Side-chain replacements in a minibinder for the nucleoid protein Hbs

The target is the bacterial nucleoid protein Hbs from Nitrosomonadaceae.

Target sequence: MNKNEFIEAIATKTGCSKADANRTVGALIEIISDTLQKGDSLSLPGFGSFEVRERAARTGRNPRTGEELKIAASRIPAFKPGAALKTAVNGDGKK

Starting binder: SEEIRQYARAFLSMARESGDKMEAWIYYHLSGSLAGMVGDFEAINAFLSFMEKNEDEFEVDFH

Computed backbone of the complex, before any changes:
Amino acid sequence: MNKNEFIEAIATKTGCSKADANRTVGALIEIISDTLQKGDSLSLPGFGSFEVRERAARTGRNPRTGEELKIAASRIPAFKPGAALKTAVNGDGKK
Amino acid sequence: SEEIRQYARAFLSMARESGDKMEAWIYYHLSGSLAGMVGDFEAINAFLSFMEKNEDEFEVDFH
Repeated sequence: MNKNEFIEAIATKTGCSKADANRTVGALIEIISDTLQKGDSLSLPGFGSFEVRERAARTGRNPRTGEELKIAASRIPAFKPGAALKTAVNGDGKK
Repeated sequence: SEEIRQYARAFLSMARESGDKMEAWIYYHLSGSLAGMVGDFEAINAFLSFMEKNEDEFEVDFH
């Protein structure tokens, strides 16, 4: 299934136009992105959650030159998987 | 659950076609979550590969 087929499926299931379905998918992505940019989290029970985590300032090394690098404190988007994905990854038995 | 597999693959396609890395990251997680429900390891591995390549910008917490 590609994007266009998915949009049509949403429109059929909800009884809205394809244009409305397309705007809804775009809004979903934008809302998640905007939520994280504000430092907030978003939870979809059973699916997983999107959150922001802080990384403290630290010192690293340029692997090419070996020079010491100062890495600024930053905020990083994080995802916490729901049970199904977590089980699938760990149940595969590989590292 | 053929429908869930098809939805996971739709999100995977959207992730691969995305020109914005944050948008791609969101689509990969939507794809990976659905793929986990049906054991679509091809889609799961695509998600994990993206996370490995971008571990300095994004995080996934399996704990």

All structures here, and all verdicts on whether binding rises, falls or holds, come from computation rather than measurement.

The first design is p.Trp25Phe + p.His29Ser, both in the binder's second helix. Trp25 rests against the target's Leu36, Phe50 and Pro77 to Phe79, and His29 against its Phe50 and Phe79. The result is a large predicted gain, and this becomes the parent sequence. Phe25 keeps all its partners except Leu36, Ser29 keeps those of histidine, and binder Glu3 gains a salt bridge to target Lys13. Smaller side chains may fit this aromatic patch more easily, though neither replacement is tested alone.

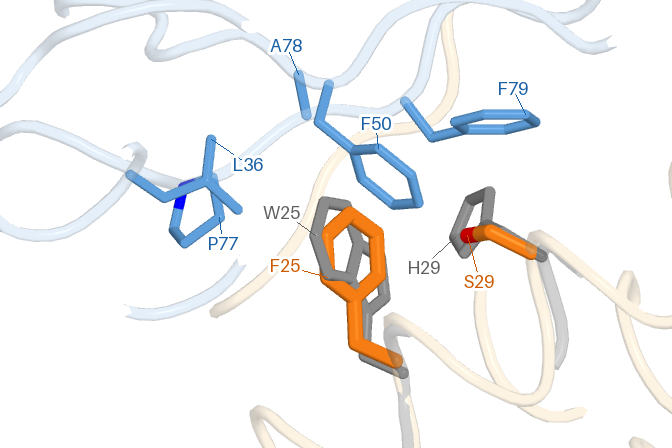
Binder replacements p.Trp25Phe + p.His29Ser beside target Leu36, Phe50, Pro77, Ala78 and Phe79, with old side chains gray, new ones orange and target residues blue. The close-ups each come from a single predicted structure, whose polar contacts are dashed; a bond that most other predictions lack is treated as absent in the text.

Next comes p.Arg9Glu + p.Phe41Met + p.Glu55Ser. Arg9, in the first helix, grazes target Met1; Phe41, in the third, leans on target Ala88; and the loop residue Glu55 hydrogen-bonds through its backbone to target Arg55. Predicted binding is essentially unchanged, so the parent sequence stays. Glu9 still grazes Met1, while the Ala88 contact and the Glu3 salt bridge disappear. Ser55 keeps the hydrogen bond, which needs no particular side chain.

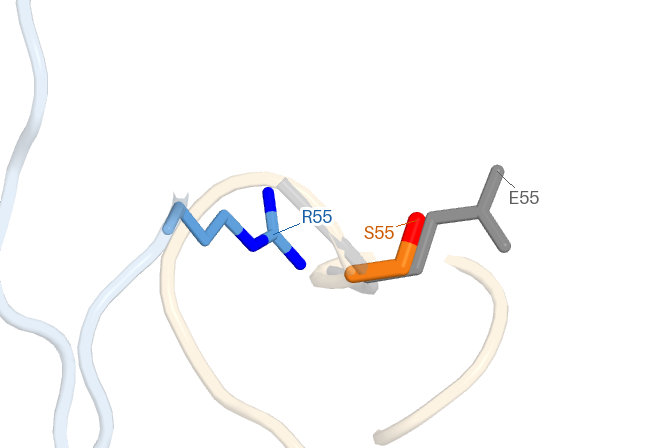
Binder replacement p.Glu55Ser beside target Arg55.

The design p.Arg9Glu + p.Phe41Met + p.Lys53Glu repeats two of those replacements and reverses a charge on the third helix, where Lys53 has no lasting target contact. Affinity is expected to hold, and nothing is carried forward. Glu53 stays clear of the target, and binder Phe62 loses a backbone hydrogen bond to target Lys86. Met41 again gives up Ala88, suggesting that this contact is dispensable.

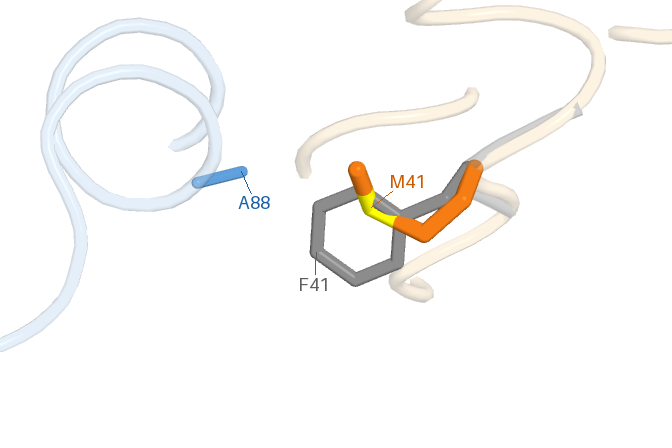
Binder replacement p.Phe41Met beside target Ala88.

With p.Glu55Asp + p.Val60Phe + p.Asp61Lys, the changes reach the binder's strand. Glu55 bonds to target Arg55, Val60 sits on target Pro81, and Asp61 forms a salt bridge with target Arg53. This design is predicted to bind far more weakly and is dropped. Asp55 and Phe60 make only glancing contacts. Lys61 retains the backbone pairing with target Phe79 but brings a positive charge close to Arg53, a plausible source of repulsion.

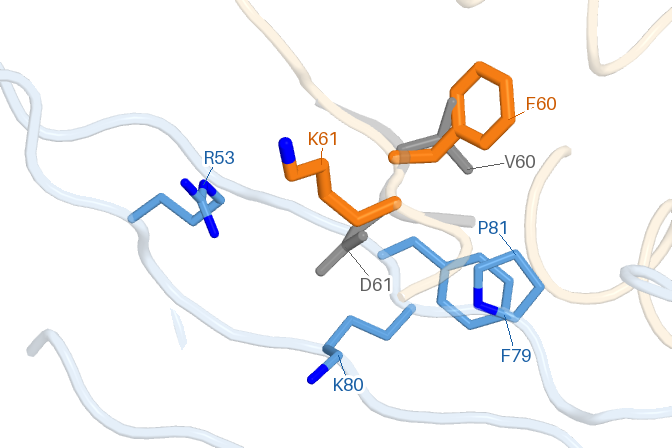
Binder replacements p.Asp61Lys + p.Val60Phe beside target Arg53, Phe79, Lys80 and Pro81.

In p.Ser13Asn + p.Gly32Ala, two small helical residues grow. Ser13 brushes target Asn2, and Gly32 brushes target Leu85. There is no clear predicted change, and the parent sequence stands. Asn13 hydrogen-bonds to the backbone of target Met1. Ala32 settles on Leu85 while binder Phe47 leaves it, so one contact may simply substitute for another.

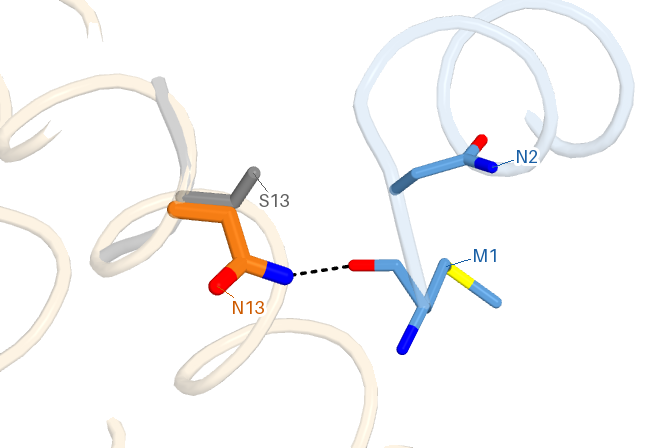
Binder replacement p.Ser13Asn beside target Met1 and Asn2.

The combination p.Gly36Ile + p.Met37Tyr + p.Val60Leu adds bulk to the second helix and the strand. Gly36 lies just within reach of target Ala84, Leu85 and Ala88, Met37 covers target Phe47, and Val60 meets target Pro81. A large predicted loss rules it out. Ile36 presses on its three neighbors, Tyr37 trades Phe47 for a hydrogen bond to the target's Gly46 backbone, and Leu60 adds target Phe79. However, binder Phe41 and Ile44 lose their contacts, as if the added bulk props the third helix away.

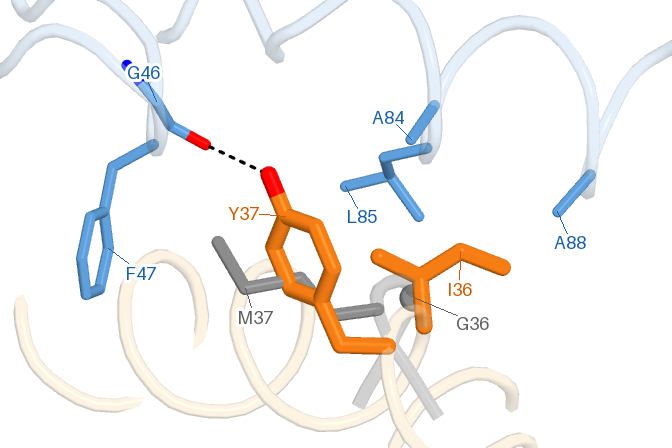
Binder replacements p.Gly36Ile + p.Met37Tyr beside target Gly46, Phe47, Ala84, Leu85 and Ala88.

All of p.Ile4Arg + p.Arg9Glu + p.Ser13Asn falls in the first helix. Ile4 has no steady partner, while Arg9 and Ser13 skim target Met1 and Asn2, respectively. The design is predicted to bind more tightly and becomes the parent sequence. Asn13 bonds to the Met1 backbone, binder Met37 gains target Ala84, and Arg4 and Glu9 add no firm contact. Glu9 and Asn13 both appeared in neutral designs, so the contacts leave the source of the gain unclear.

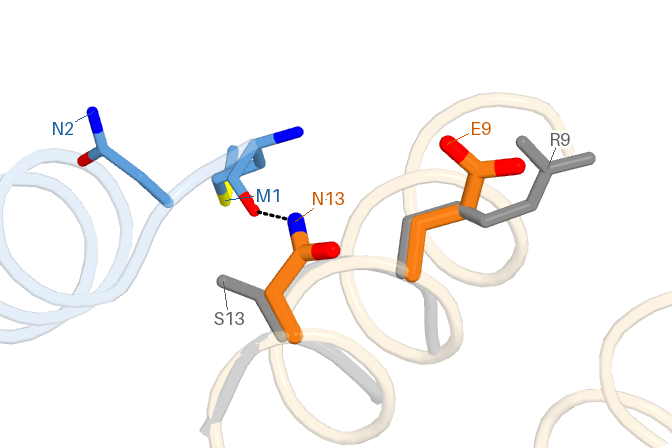
Binder replacements p.Ser13Asn + p.Arg9Glu beside target Met1 and Asn2.

The design p.Gly39Leu + p.Phe41Met + p.Ser49Asp alters the third helix and the loop before it. Of these residues, only Phe41 holds the target, at Ala88. Predicted affinity stays level, and the replacements are set aside. Leu39 takes over Ala88 from position 41, Asp49 finds no partner, and binder Met37 loses target Ala84. This edge of the interface seems tolerant of rearrangement.

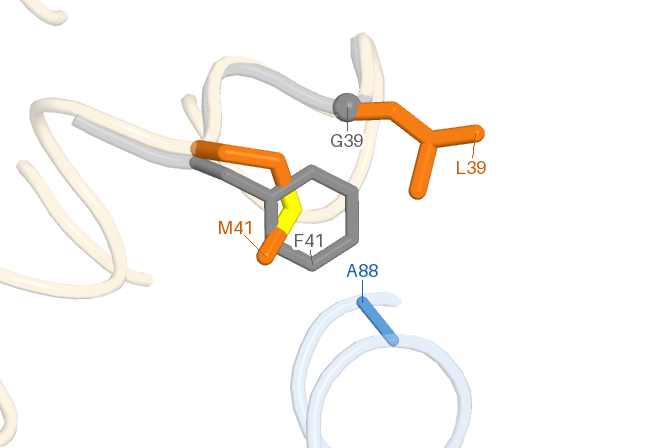
Binder replacements p.Phe41Met + p.Gly39Leu beside target Ala88.

In p.Ile26Val + p.Gly36Phe + p.Asp61Gln, the second helix changes along with the strand. Ile26 nestles among target Ile29, Ile32, Ser33 and Phe50, Gly36 lies near target Leu85, and Asp61 pairs with target Arg53. The set is expected to reduce affinity sharply and is not kept. Val26 loses Ile29 and Ser33, and Gln61 offers only a hydrogen bond in place of the salt bridge. Phe36 merely grazes target Val89, and binder Phe41, Ile44 and Phe47 lose their contacts, again suggesting crowding at position 36.

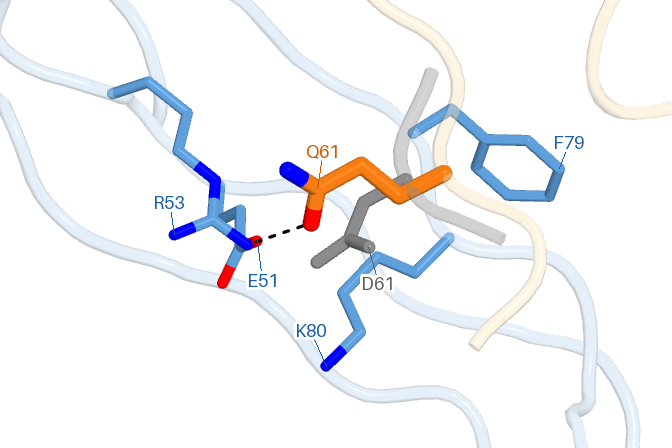
Binder replacement p.Asp61Gln beside target Glu51, Arg53, Phe79 and Lys80.

Three helical side chains shrink in p.Phe11Gly + p.Met37Val + p.Phe41Gly. Phe11 touches target Phe6, Met37 target Phe47 and Ala84, and Phe41 target Ala88. The outcome is a predicted loss, leaving the parent sequence in place. Neither glycine holds the target, and Val37 keeps only Ala84. Less nonpolar surface is probably buried, and glycine may also loosen the helices.

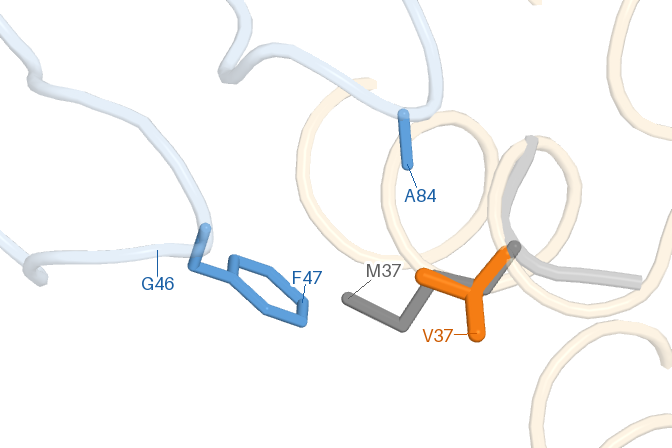
Binder replacement p.Met37Val beside target Gly46, Phe47 and Ala84.

Next is p.Phe11Trp + p.Glu57Ile + p.Phe62Glu. Phe11 meets target Phe6, and Glu57, in a loop, skims target Ile76 and Pro77. Phe62, in the tail, lies across target Pro81, Lys86 and Val89. Binding is predicted to be much weaker, and the design is discarded. Trp11 additionally reaches target Val25 and Leu28, and Ile57 changes little, but binder Met22 and Phe41 lose contacts. Glu62 only brushes target Val89 and Asn90; a carboxylate is probably a poor substitute for a ring on this largely nonpolar surface.

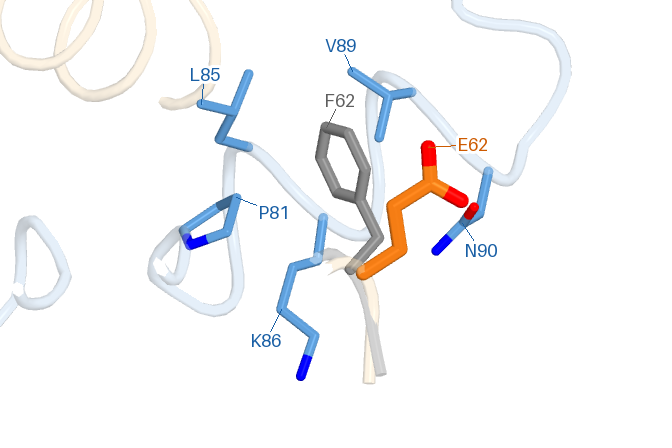
Binder replacement p.Phe62Glu beside target Pro81, Leu85, Lys86, Val89 and Asn90.

The design p.Ile26Leu + p.Leu48Ile + p.Glu59Pro combines two isomer swaps with a proline in the strand. Ile26 sits by target Ile29 and Phe50, and Leu48 on target Val89. Glu59 forms salt bridges with target Arg53 and Arg55 and backbone bonds with target Pro77 and Phe79. The predicted loss is large, so the parent sequence remains. Leu26 and Ile48 keep their partners, whereas Pro59 loses the salt bridges and the bond to Pro77. Lacking both charge and an amide hydrogen, proline is the likeliest cause.

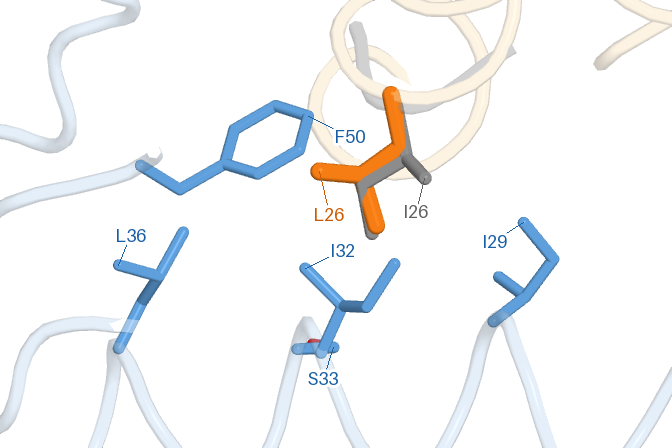
Binder replacement p.Ile26Leu beside target Ile29, Ile32, Ser33, Leu36 and Phe50.

In p.Phe11Val + p.Ala43Ile + p.His63Asn, Phe11 starts against target Phe6, Ala43 in the third helix has no steady partner, and the terminal His63 bonds through its backbone to target Lys86. These replacements are expected to enhance affinity, and all enter the parent sequence. Val11 still meets Phe6, Ile43 stays off the target, and Asn63 only skims target Lys80 and Lys86. The contacts do not explain the gain.

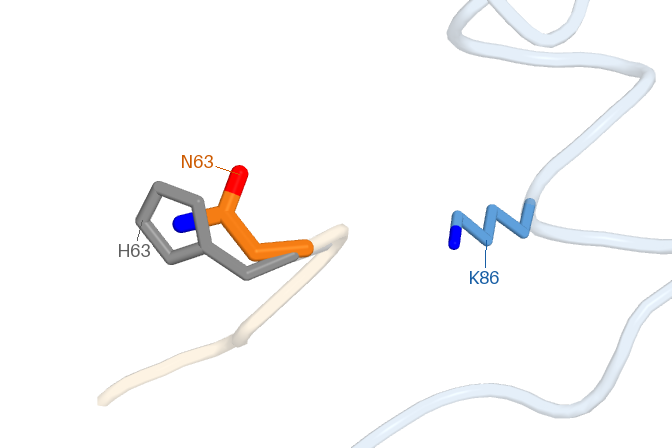
Binder replacement p.His63Asn beside target Lys86.

The design p.Ile26Val + p.Ser29Lys + p.Leu48Phe changes Ile26, beside target Ile29 and Ile32; Ser29, against target Phe50 and Phe79; and Leu48, now barely reaching target Val89. It is predicted to bind far more weakly and is rejected. No reliable bound arrangement emerges, so new contacts cannot be read. A long, charged lysine may be hard to accommodate against the aromatic patch.

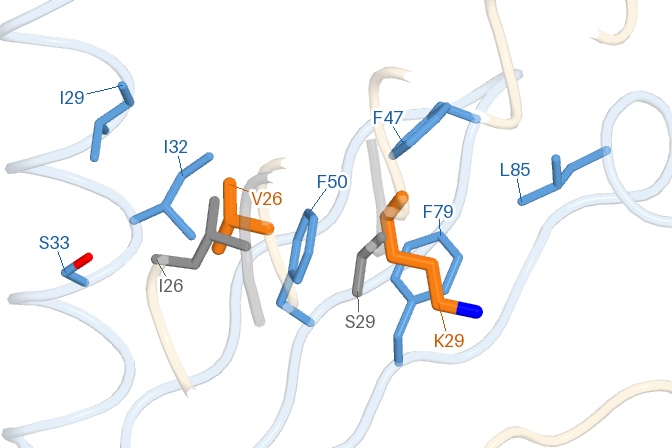
Binder replacements p.Ile26Val + p.Ser29Lys with target Ile29, Ile32, Ser33, Phe47, Phe50, Phe79 and Leu85.

With p.Ile26Met + p.Ile44Leu + p.Phe62Gln, three nonpolar contacts change: Ile26 in its pocket by target Ile29, Ile44 on target Leu85, and Phe62 over target Pro81, Lys86 and Val89. A large predicted loss follows, and none is kept. The binder's placement is uncertain. Losing the ring at 62 may matter again, although the other replacements could contribute.

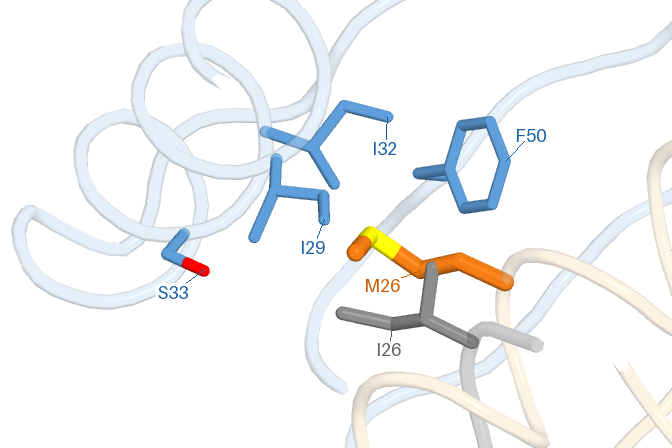
Binder replacement p.Ile26Met with target Ile29, Ile32, Ser33 and Phe50.

In p.Phe47Tyr + p.Phe58Ala + p.Asn63Asp, the binder's Phe47 starts on target Leu85, Phe58 just before the strand on target Pro77, and Asn63 near target Lys80 and Lys86. Affinity is expected to fall, so the parent sequence is retained. Tyr47 keeps Leu85 and Asp63 remains peripheral, but Ala58 only grazes Pro77 and its neighbors. That lost packing may contribute, as may binder Asp61 now lying near the like-charged target Glu51.

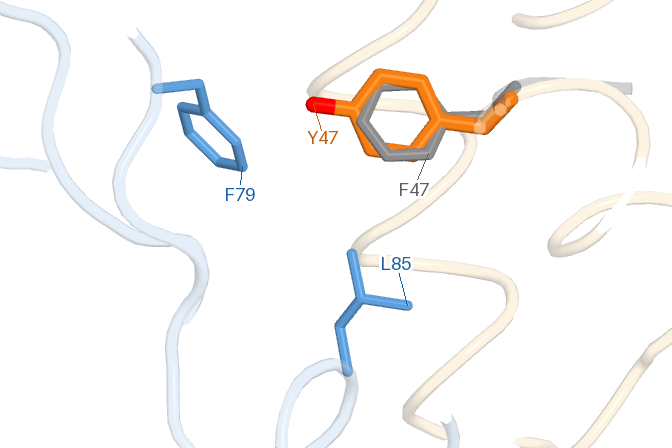
Binder replacement p.Phe47Tyr beside target Phe79 and Leu85.

The pair p.Met22Phe + p.Leu30Lys lies in the second helix, where Met22 touches target Ser33, Leu36 and Pro77, and Leu30 touches target Phe50. This design is predicted to bind much more weakly and is not adopted. No dependable complex is modelled. A rigid ring may not fit where flexible methionine does, or lysine may bury a charge.

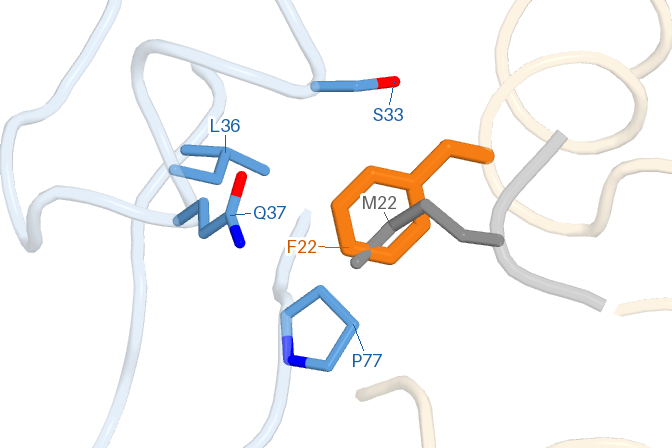
Binder replacement p.Met22Phe with target Ser33, Leu36, Gln37 and Pro77.

The best design overall carries p.Ile4Arg + p.Arg9Glu + p.Phe11Val + p.Ser13Asn + p.Trp25Phe + p.His29Ser + p.Ala43Ile + p.His63Asn, a large predicted gain over the start with a confidently modelled interface.

Final binder: SEERRQYAEAVLNMARESGDKMEAFIYYSLSGSLAGMVGDFEIINAFLSFMEKNEDEFEVDFN

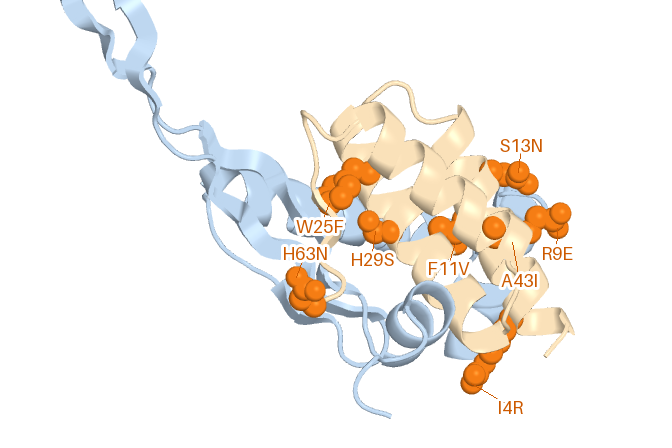
The final complex, with the target pale blue, the binder pale orange and side chains that differ from the start as orange spheres.

For this target, the predictions favor a largely nonpolar second helix, with binder Met22, Ile26, Leu30 and Met37 retained and the smaller Phe25 and Ser29 facing target Phe50 and Phe79. They favor a strand paired with the target's backbone, with acidic Glu59 and Asp61 toward the target's arginines and aromatic Phe58 and Phe62 on either side. Valine suffices at binder position 11 against target Phe6, while positions 41 and 55 tolerate some variation.

The predictions argue against bulk at binder position 36, lysine at 29 or 30, proline at 59, loss of the acid at 61 and polar residues at 62. Because the replacements always come in groups, each of these preferences remains an inference.